Q: The target is dihydrofolate synthase / folylpolyglutamate synthase from Streptococcus sp. DD11, possibly just one domain of it, and the binder is a 93-residue minibinder.

Target sequence: MRSLLASLSEHYPAQKKQLLFACIQTKSLEEMVGLLQTVPAAELTLTAFADKRSFSREAMEELAEKEGLSYRDWPDYLEHYLAAEHEADELLLLTGSLYFLAQVRPYIIKN

Starting design: SRRRRPSASDFYFGLIVRRRRRRRRRRRGDWEIEPIVAAAGLSEADRERLSRKMEEYLDLIAALQRLIDLLDDEAQDRIDRLAERRFAALVRR

Computed backbone of the complex, before any changes:
């Protein structure tokens, strides 16, 4: 996770960032969420995805509540994000499990 | 175990979604997706090479998801470890 944060800082230092995060079950969940909250000019949202090894919707909602973060189901999040107005250089980072990214990427591409 | 040379768990993956520089549509079709791969000590050239391989892997996962769902957890973990070893091997080129 720290290497990802370093890469964002190096390549996208000034851009406003939206972060959408989901992962498979791990002991590092709280640590990764904590690190993602340190990204400057960023807003972190937690989500869940369909995978037998992933954290449940309920688990991610509970963590979001605990950390003072938003939870959104990722299809709803993306429908809103892609339809809304954004600053010219704003970016959205989807991160976490490759299985999460594999579900989301076709959703964005086909539109 | 976790203290050997950079394990495949030291790779972090993302997709950067951003608006295209030039307006073509008002709402949809204006978005680019760029893969991002990060690890400690990753050069820019290696990052680019791994990003292309990441896209191939995402396409493979999406195409094979039903078969992957039929595997038990140990088999899925083994596939994940093999994929991670592949990414690590690409860094040396």
């Amino acid at each position: 996770m720290r290497s990802l944060l370093a890469s964002l800082s190096e390549h996208y230092p000034a851009q406003k960032k939206q972060l959408l995060f989901a992962c498979i079950q791990t002991k590092s969940l709280e640590e990764m969420v904590g690190l993602l909250q340190t990204v400057p000019a960023a807003e972190l949202t937690l989500t869940a995805f369909a995978d037998k090894r992933s954290f449940s919707r309920e688990a991610m909602e509970e963590l979001a509540e605990k950390e003072g973060l938003s939870y959104r189901d990722w299809p709803d999040y993306l429908e809103h994000y892609l339809a809304a107005e954004h600053e010219a250089d704003e970016l959205l980072l989807l991160t976490g499990s490759l299985y999460f990214l594999a579900q989301v990427r076709p959703y964005i591409i086909k539109n | 175990s976790r203290r050997r040379r950079p394990s495949a768990s030291d790779f972090y993956f993302g997709l950067i979604v951003r608006r295209r520089r030039r307006r073509r549509r008002r709402r949809r079709g204006d978005w680019e997706i760029e893969p991002i791969v990060a690890a400690a000590g990753l050069s820019e050239a290696d990052r680019e090479r791994l990003s292309r391989k990441m896209e191939e892997y995402l396409d493979l996962i999406a195409a094979l998801q039903r078969l992957i769902d039929l595997l038990d957890d140990e088999a899925q973990d083994r596939i994940d470890r093999l994929a991670e070893r592949r990414f690590a091997a690409l860094v040396r080129r």

How does this design sit on the target?

A: All structures and outcomes here are computed rather than measured, with changes in binding read from a structure prediction model's score for each interface. The binder's first strand pairs with a target strand, L15 and V17 making backbone hydrogen bonds to target L94 and L92. On its second strand, W31 rests against target Y81, L82 and H86, and I33 against target I108. Its first helix covers target L98, Y99 and A102, while aspartates on its second helix form salt bridges with target K52 and R53.

Q: What comes of E34→R/I68→R, in the second strand and first helix?

A: This candidate is predicted to improve binding and becomes the best design so far. R34 keeps the glutamate's hydrogen bond to target Y12. Position 68 gives up packing against target Y99 and brings a positive charge near target K52 and R53, which would ordinarily repel it. Binder E55 and L58 gain contact with target R105, but the contacts at the mutated sites do not explain the gain.

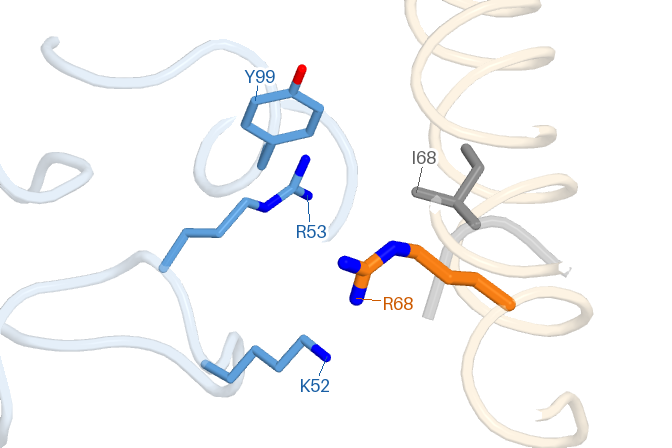
I68→R near target K52, R53 and Y99, with the old side chain gray, the new one orange and target residues blue. Here and below, any dashes link polar atoms that lie close in one sampled model; the discussion ignores those that don't recur across predictions.

Q: With those carried forward, what about R18→P/R34→E, one in each strand?

A: The pair is strongly disfavored by the calculation. R18 lies against target Y12 and L91, whereas proline only grazes target E90 and L91. Proline also lacks a backbone NH and tends to distort strands. E34 still bonds to target Y12, but it reverses a charge, so either mutation could be responsible.

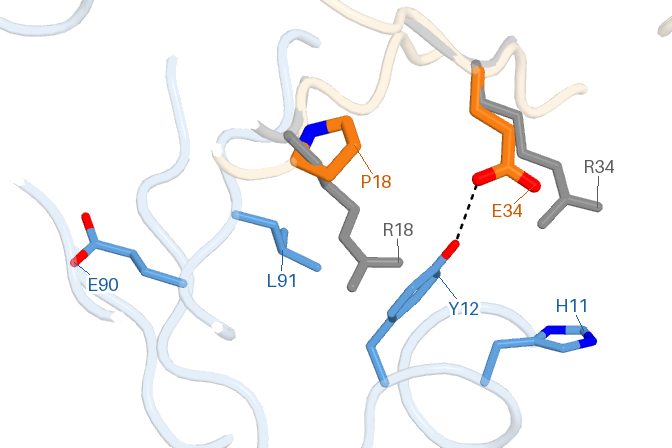
R18→P/R34→E with target H11, Y12, E90 and L91.

Q: How does I33→K/M54→H fare?

A: It is predicted to be very damaging. K33 still touches target I108 from the second strand, and H54, in the first helix, remains marginal near target L98. Binder L15 loses contact with target L101. Placing a charge against a hydrophobic side chain is a plausible cost, although the lysine is not tested alone.

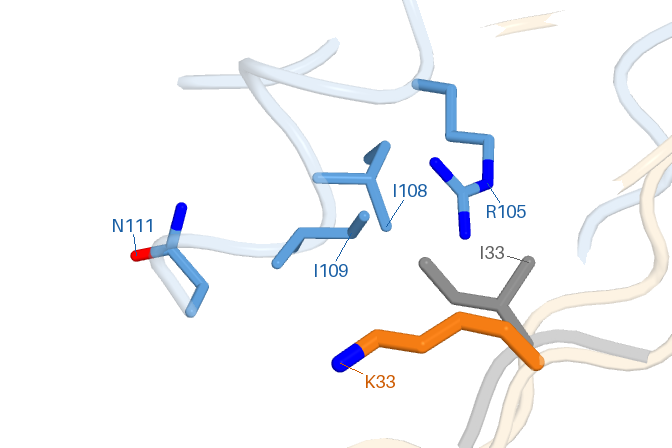
I33→K with target R105, I108, I109 and N111.

Q: And I16→V/Q65→G, in the first strand and first helix?

A: That is inferior by the score. Valine keeps isoleucine's contacts with target Y12 and L91. Glycine, however, loses the glutamine's hydrogen bond to target D51 and its packing against target Y99. Since glycine also tends to destabilize helices, position 65 is the likelier cause.

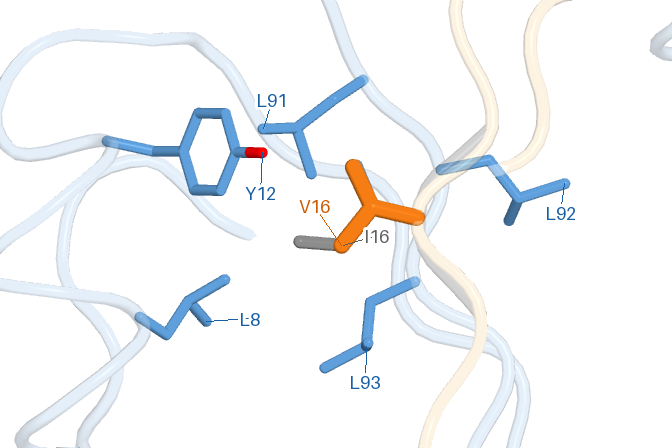
I16→V among target L8, Y12, L91, L92 and L93.

Q: What happens with Y12→D/I16→L, both in the binder's first strand?

A: The calculation favors this candidate, making it the best design so far. Like the tyrosine, D12 touches target M1 and L4, but it adds hydrogen bonds to the backbone of target M1, S3 and L4. A target helix begins there, and aspartate suits the free NH groups at a helix's start. L16 keeps the same partners, target Y12 and L91. Elsewhere, binder A40 bonds to target S3 and binder I33 reaches target I109. Helix capping is an attractive explanation, but the two mutations are not separated.

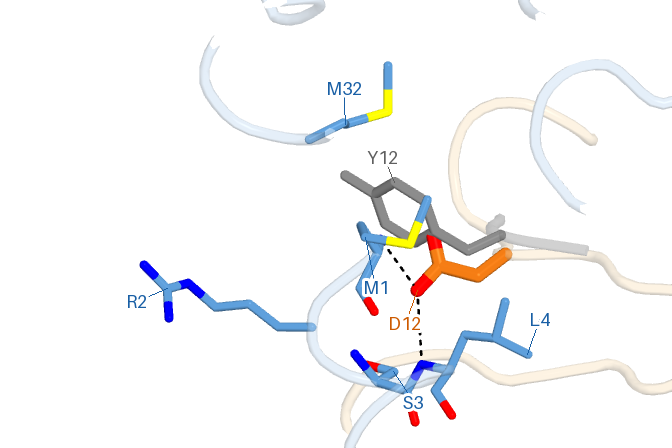
Binder Y12→D beside target M1, R2, S3 and L4.

Q: Building on those four mutations, what does R26→P/E44→D do?

A: It is predicted to be tolerated, with no gain, so it is not kept. Loop position 26 has no lasting target contact either way. In the first helix, the shorter D44 loses a hydrogen bond to target H11 and stays near the like-charged target E10, suggesting that this bond contributes little.

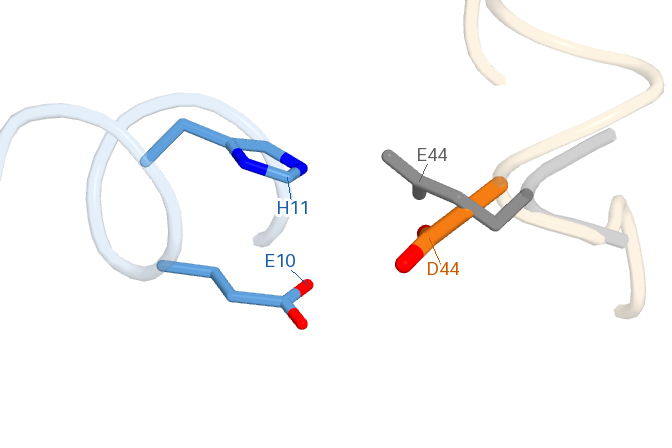
E44→D with target E10 and H11.

Q: What about G14→A/R23→P?

A: The score is about level. In the first strand, alanine turns glycine's glancing contacts into packing against target L4 and T95, while binder I36 and A38 lose their hold on target L4. These changes may cancel out. Loop position 23 does not engage the target as either residue.

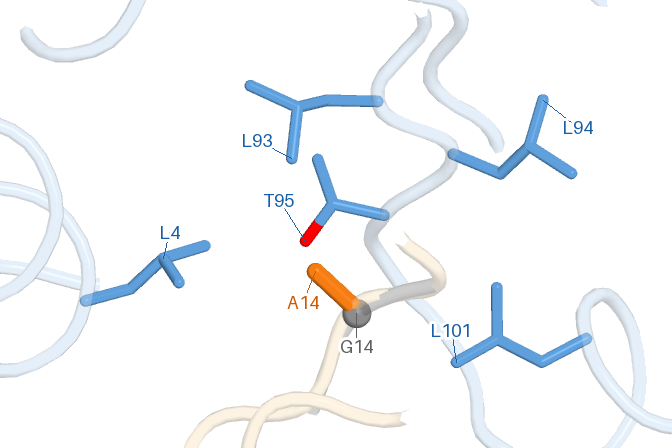
G14→A with target L4, L93, L94, T95 and L101.

Q: How does A38→S/R68→I compare?

A: It is expected to hurt. On the second strand, S38 keeps alanine's packing against target S3 and L4 and adds hydrogen bonds to that serine, though binder A40 loses its own bond there. I68 removes the like charge near target R53 but finds no stable partner. New hydrogen bonds and less repulsion look helpful, so the contacts do not readily explain this result.

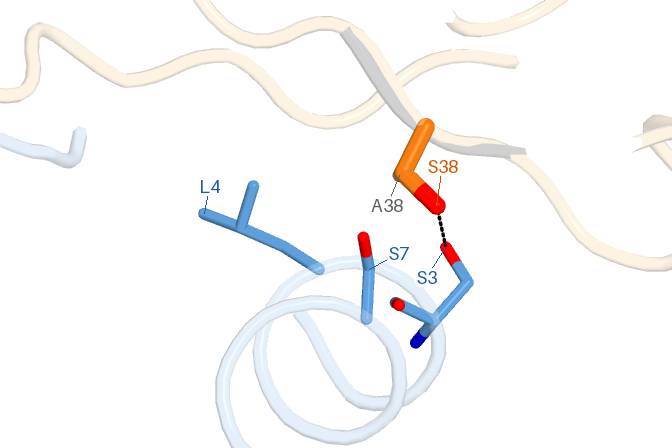
A38→S beside target S3, L4 and S7.

Q: And two prolines, R19→P/R23→P?

A: The calculation is indifferent to them. At the end of the first strand, R19 bonds to the backbone of target H86, while proline merely brushes that loop. Position 23 still has no steady contact. The arginine's hydrogen bond appears dispensable.

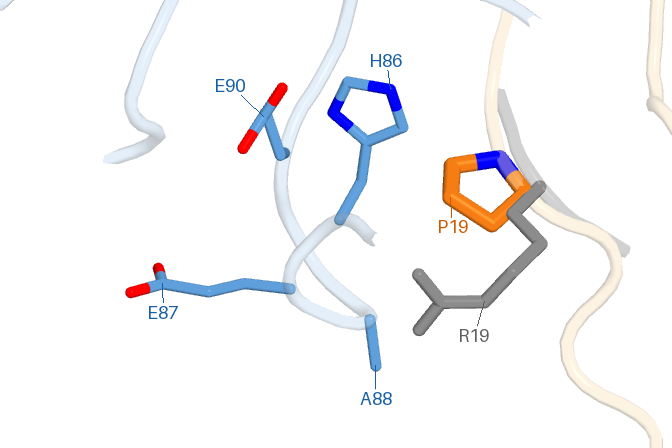
R19→P with target H86, E87, A88 and E90.

Q: What of P35→L/A83→I, in the second strand and second helix?

A: This pair is predicted to impair binding. Neither original residue holds a target contact. L35 now skims target L101 and I83 rests on target Y99, while binder A38 loses target L4. The added bulk or the lost proline might disturb the binder's own shape, but the contacts leave the cause open.

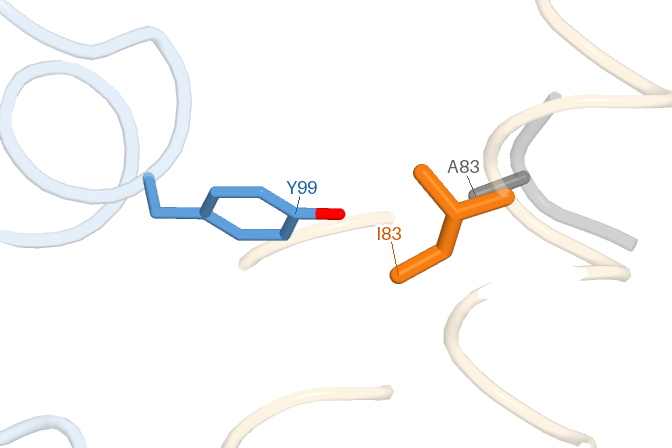
A83→I with target Y99.

Q: What does S9→E/R20→A change?

A: Predicted binding is essentially unchanged. Both positions lie in binder loops and make no consistent contact with the target before or after. Making the binder less positive at these sites seems to matter little.

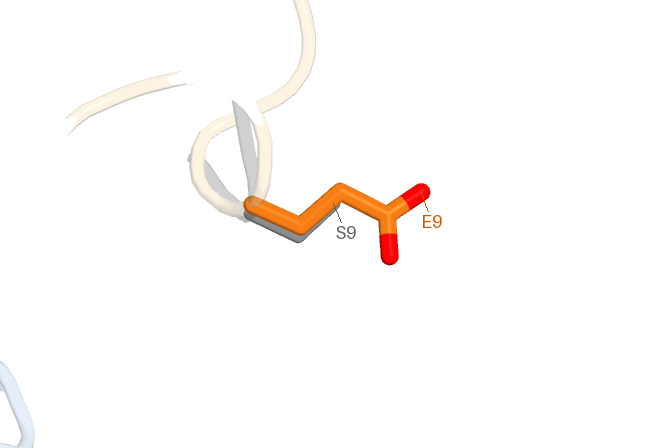
S9→E, with no target residue near enough to be drawn.

Q: How about R34→E/A39→F?

A: It is far inferior by the score. Position 34 only grazes target Y12, and loop position 39 only grazes target S3, before and after. Binder A40 loses its backbone bond to target S3, and binder I33 loses target I109. Phenylalanine may disturb the loop, but E34 also appears in the large setback with R18→P, which casts suspicion on a negative charge here.

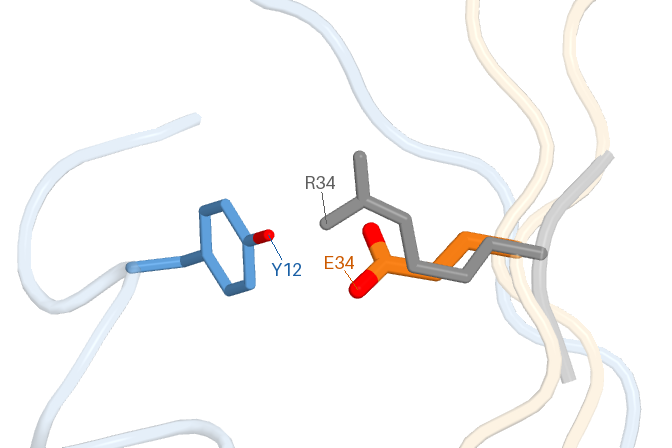
R34→E with target Y12.

Q: What is the outcome for L15→I/R26→K?

A: Both together are predicted to be tolerated, without benefit. I15 preserves the backbone pairing with target L94 and the packing against target L94, L101 and R105, as might be expected of a similar hydrophobic residue that suits strands. K26, like the arginine, has no settled target partner.

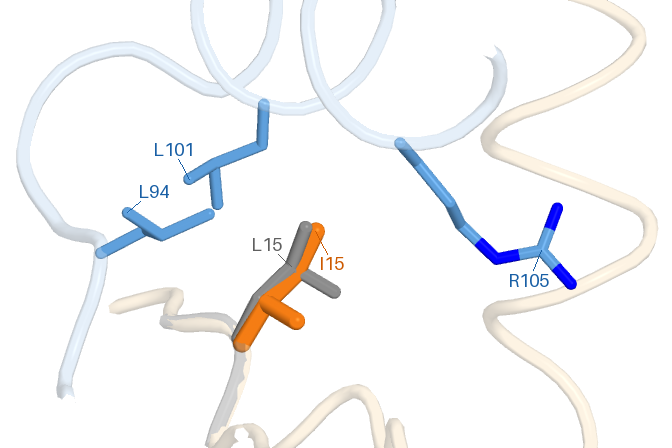
L15→I against target L94, L101 and R105.

Q: And F13→Y/R47→L, in the first strand and first helix?

A: The calculation disfavors it. Y13 retains the backbone bond to target T95 and the contact with target L98, while L47 loses the arginine's faint contacts with target S7 and H11. A hydroxyl in hydrophobic surroundings could be costly, as could an exposed leucine, but such small contact changes settle nothing.

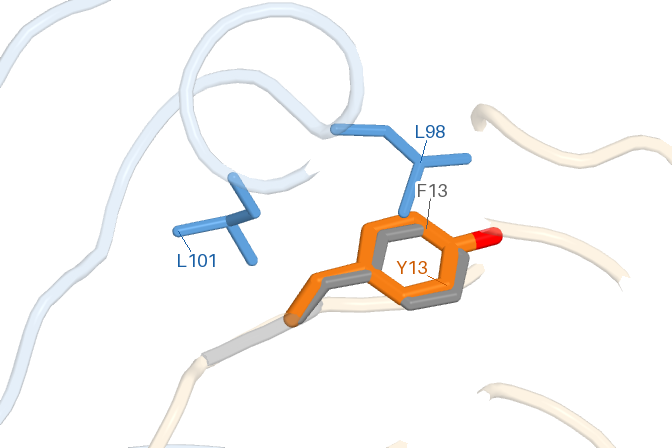
F13→Y beside target L98 and L101.

Q: What about Q65→I/R68→Y, both in the first helix?

A: This candidate is predicted to be damaging. I65 keeps the glutamine's contact with target Y99 and adds target Q103. Y68 removes the like charge near target R53 and lightly touches target K52 and R53. No lost contact explains the decline, though Q65 is also replaced in the disfavored I16→V/Q65→G.

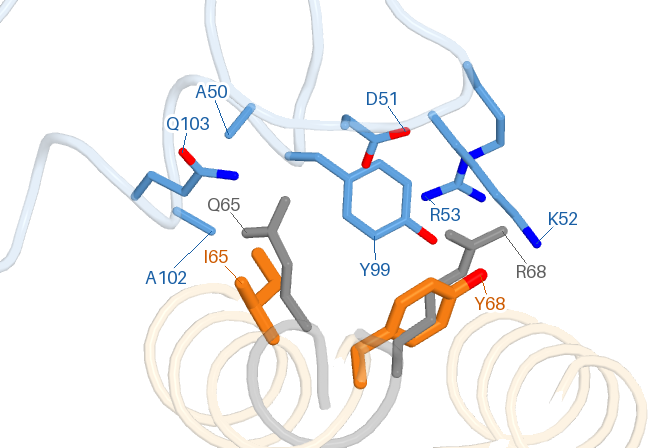
Q65→I/R68→Y with target D51, K52, R53, Y99 and Q103.

Q: How does L15→V/R34→Y do?

A: It is about equal by the score. V15 keeps the strand pairing and its packing against target L94 and L101, but no longer reaches target R105. Y34 makes a hydrogen bond to target Y12, which the arginine hardly touches. Position 34 therefore seems not to require a positive charge.

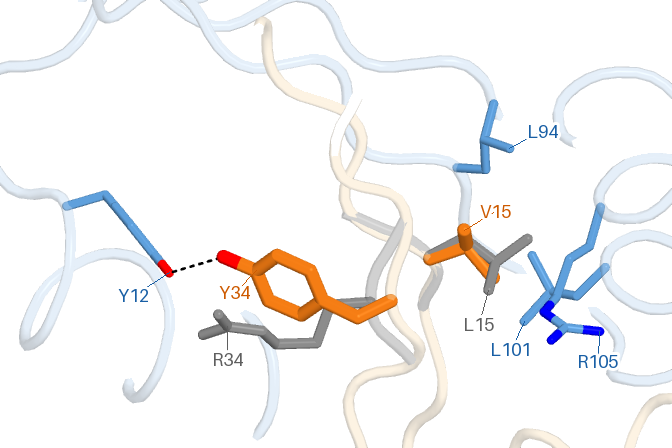
L15→V/R34→Y with target Y12, L94, L101 and R105.

Q: What happens with R26→Q/R68→Y?

A: It is expected neither to help nor to hurt. Position 26 again stays out of the interface, and Y68 leans on target R53 where arginine places a like charge. Because the tyrosine is tolerated here, Q65→I is the more probable source of the loss in Q65→I/R68→Y, perhaps because isoleucine suits that helical, partly polar site less well than glutamine.

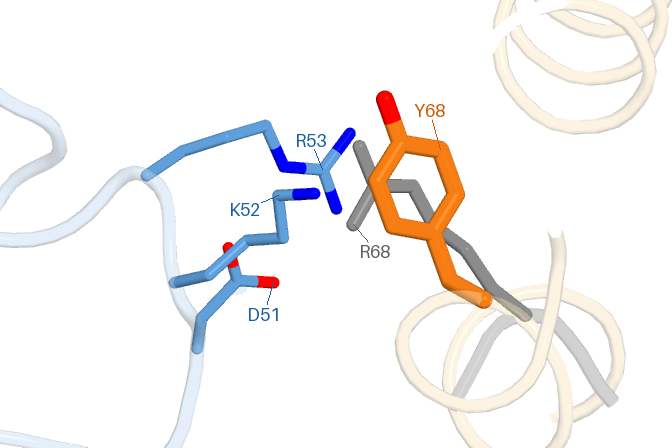
R68→Y near target D51, K52 and R53.

Q: And L16→V/R25→L?

A: The calculation rates it about the same. V16 still sits against target Y12 and L91, and loop position 25 makes no lasting contact either way. A few contacts elsewhere lapse, including binder I33 with target I109. This tolerance at position 16 supports the inference that Q65→G and Y12→D matter more in their respective pairs.

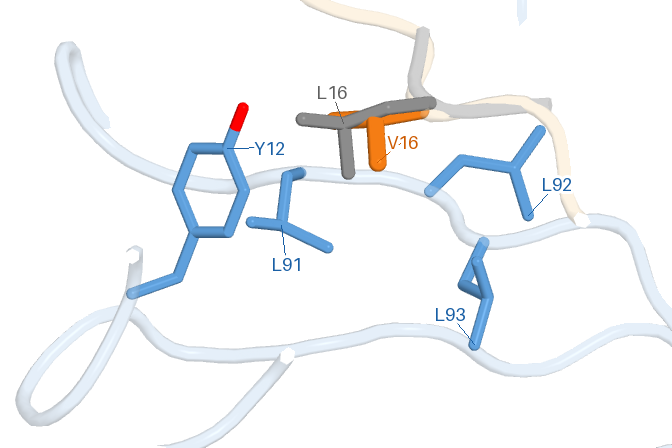
L16→V with target Y12, L91, L92 and L93.

Q: What comes of R19→P/W31→Y?

A: It is predicted to be neutral. Y31 keeps the tryptophan's packing against target Y81, L82 and H86 and adds hydrogen bonds to the backbone of target Y81, L82 and A84. P19 again gives up the bond to target H86. As that proline is also tolerated alongside R23→P, the tyrosine looks like an even exchange despite its extra bonds.

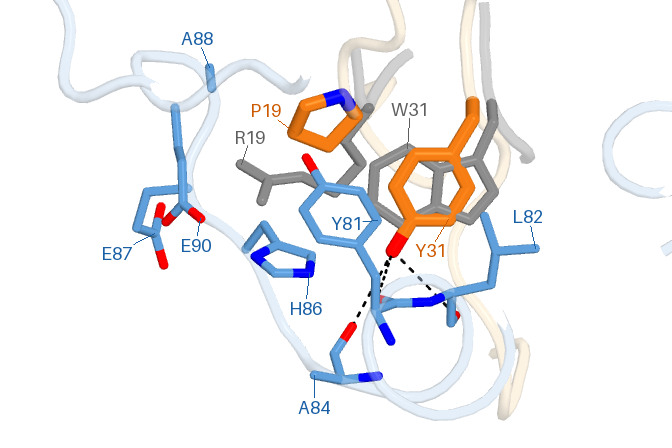
R19→P/W31→Y with target Y81, L82, A84, H86 and E87.

Q: Which design is best overall?

A: The one carrying Y12→D/I16→L/E34→R/I68→R, which is superior to the start by the score and has a confidently predicted interface.

Its sequence: SRRRRPSASDFDFGLLVRRRRRRRRRRRGDWEIRPIVAAAGLSEADRERLSRKMEEYLDLIAALQRLRDLLDDEAQDRIDRLAERRFAALVRR

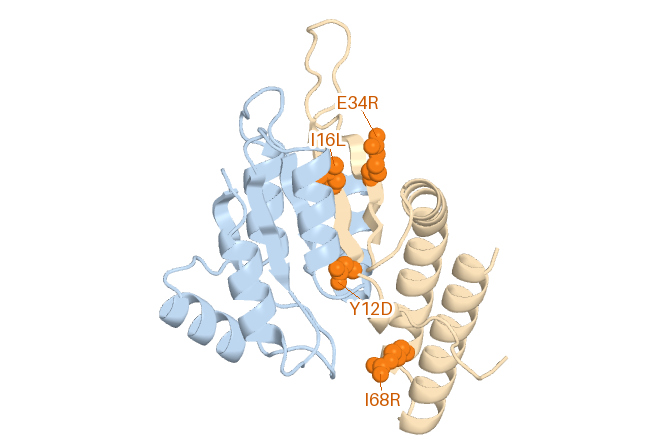
The whole final complex, with the target pale blue, the binder pale orange and side chains that differ from the start as orange spheres.

Q: What does this target want from a binder?

A: The predictions favor a strand paired with target L92 to T95, bearing hydrophobic side chains at binder positions 13, 15, 16 and 17. Leucine or valine serves at 15 and 16, and isoleucine also serves at 15. Aspartate at binder position 12 appears to suit the start of the target's first helix. On the second strand, the favored designs place an aromatic residue at 31 against target Y81 and L82, and isoleucine at 33 against target I108. Binder Y57, L58 and I61 cover the patch at target L98, Y99 and A102, with glutamine preferred at binder position 65. Binder D59, D73 and D80 pair with target R105, K52 and R53, although no candidate tests those salt bridges. Arginine or tyrosine is accepted at binder positions 34 and 68, and its loop positions 9, 20, 23, 25 and 26 seem permissive.

Because the mutations come in pairs, what to avoid is inferred. The predictions weigh most heavily against candidates with glutamate at 34, proline at 18, phenylalanine at 39, or I33→K/M54→H. They also disfavor those with glycine or isoleucine at 65, along with A38→S/R68→I, P35→L/A83→I and F13→Y/R47→L. An extra hydrogen bond or hydrophobic contact does not by itself mean better predicted binding.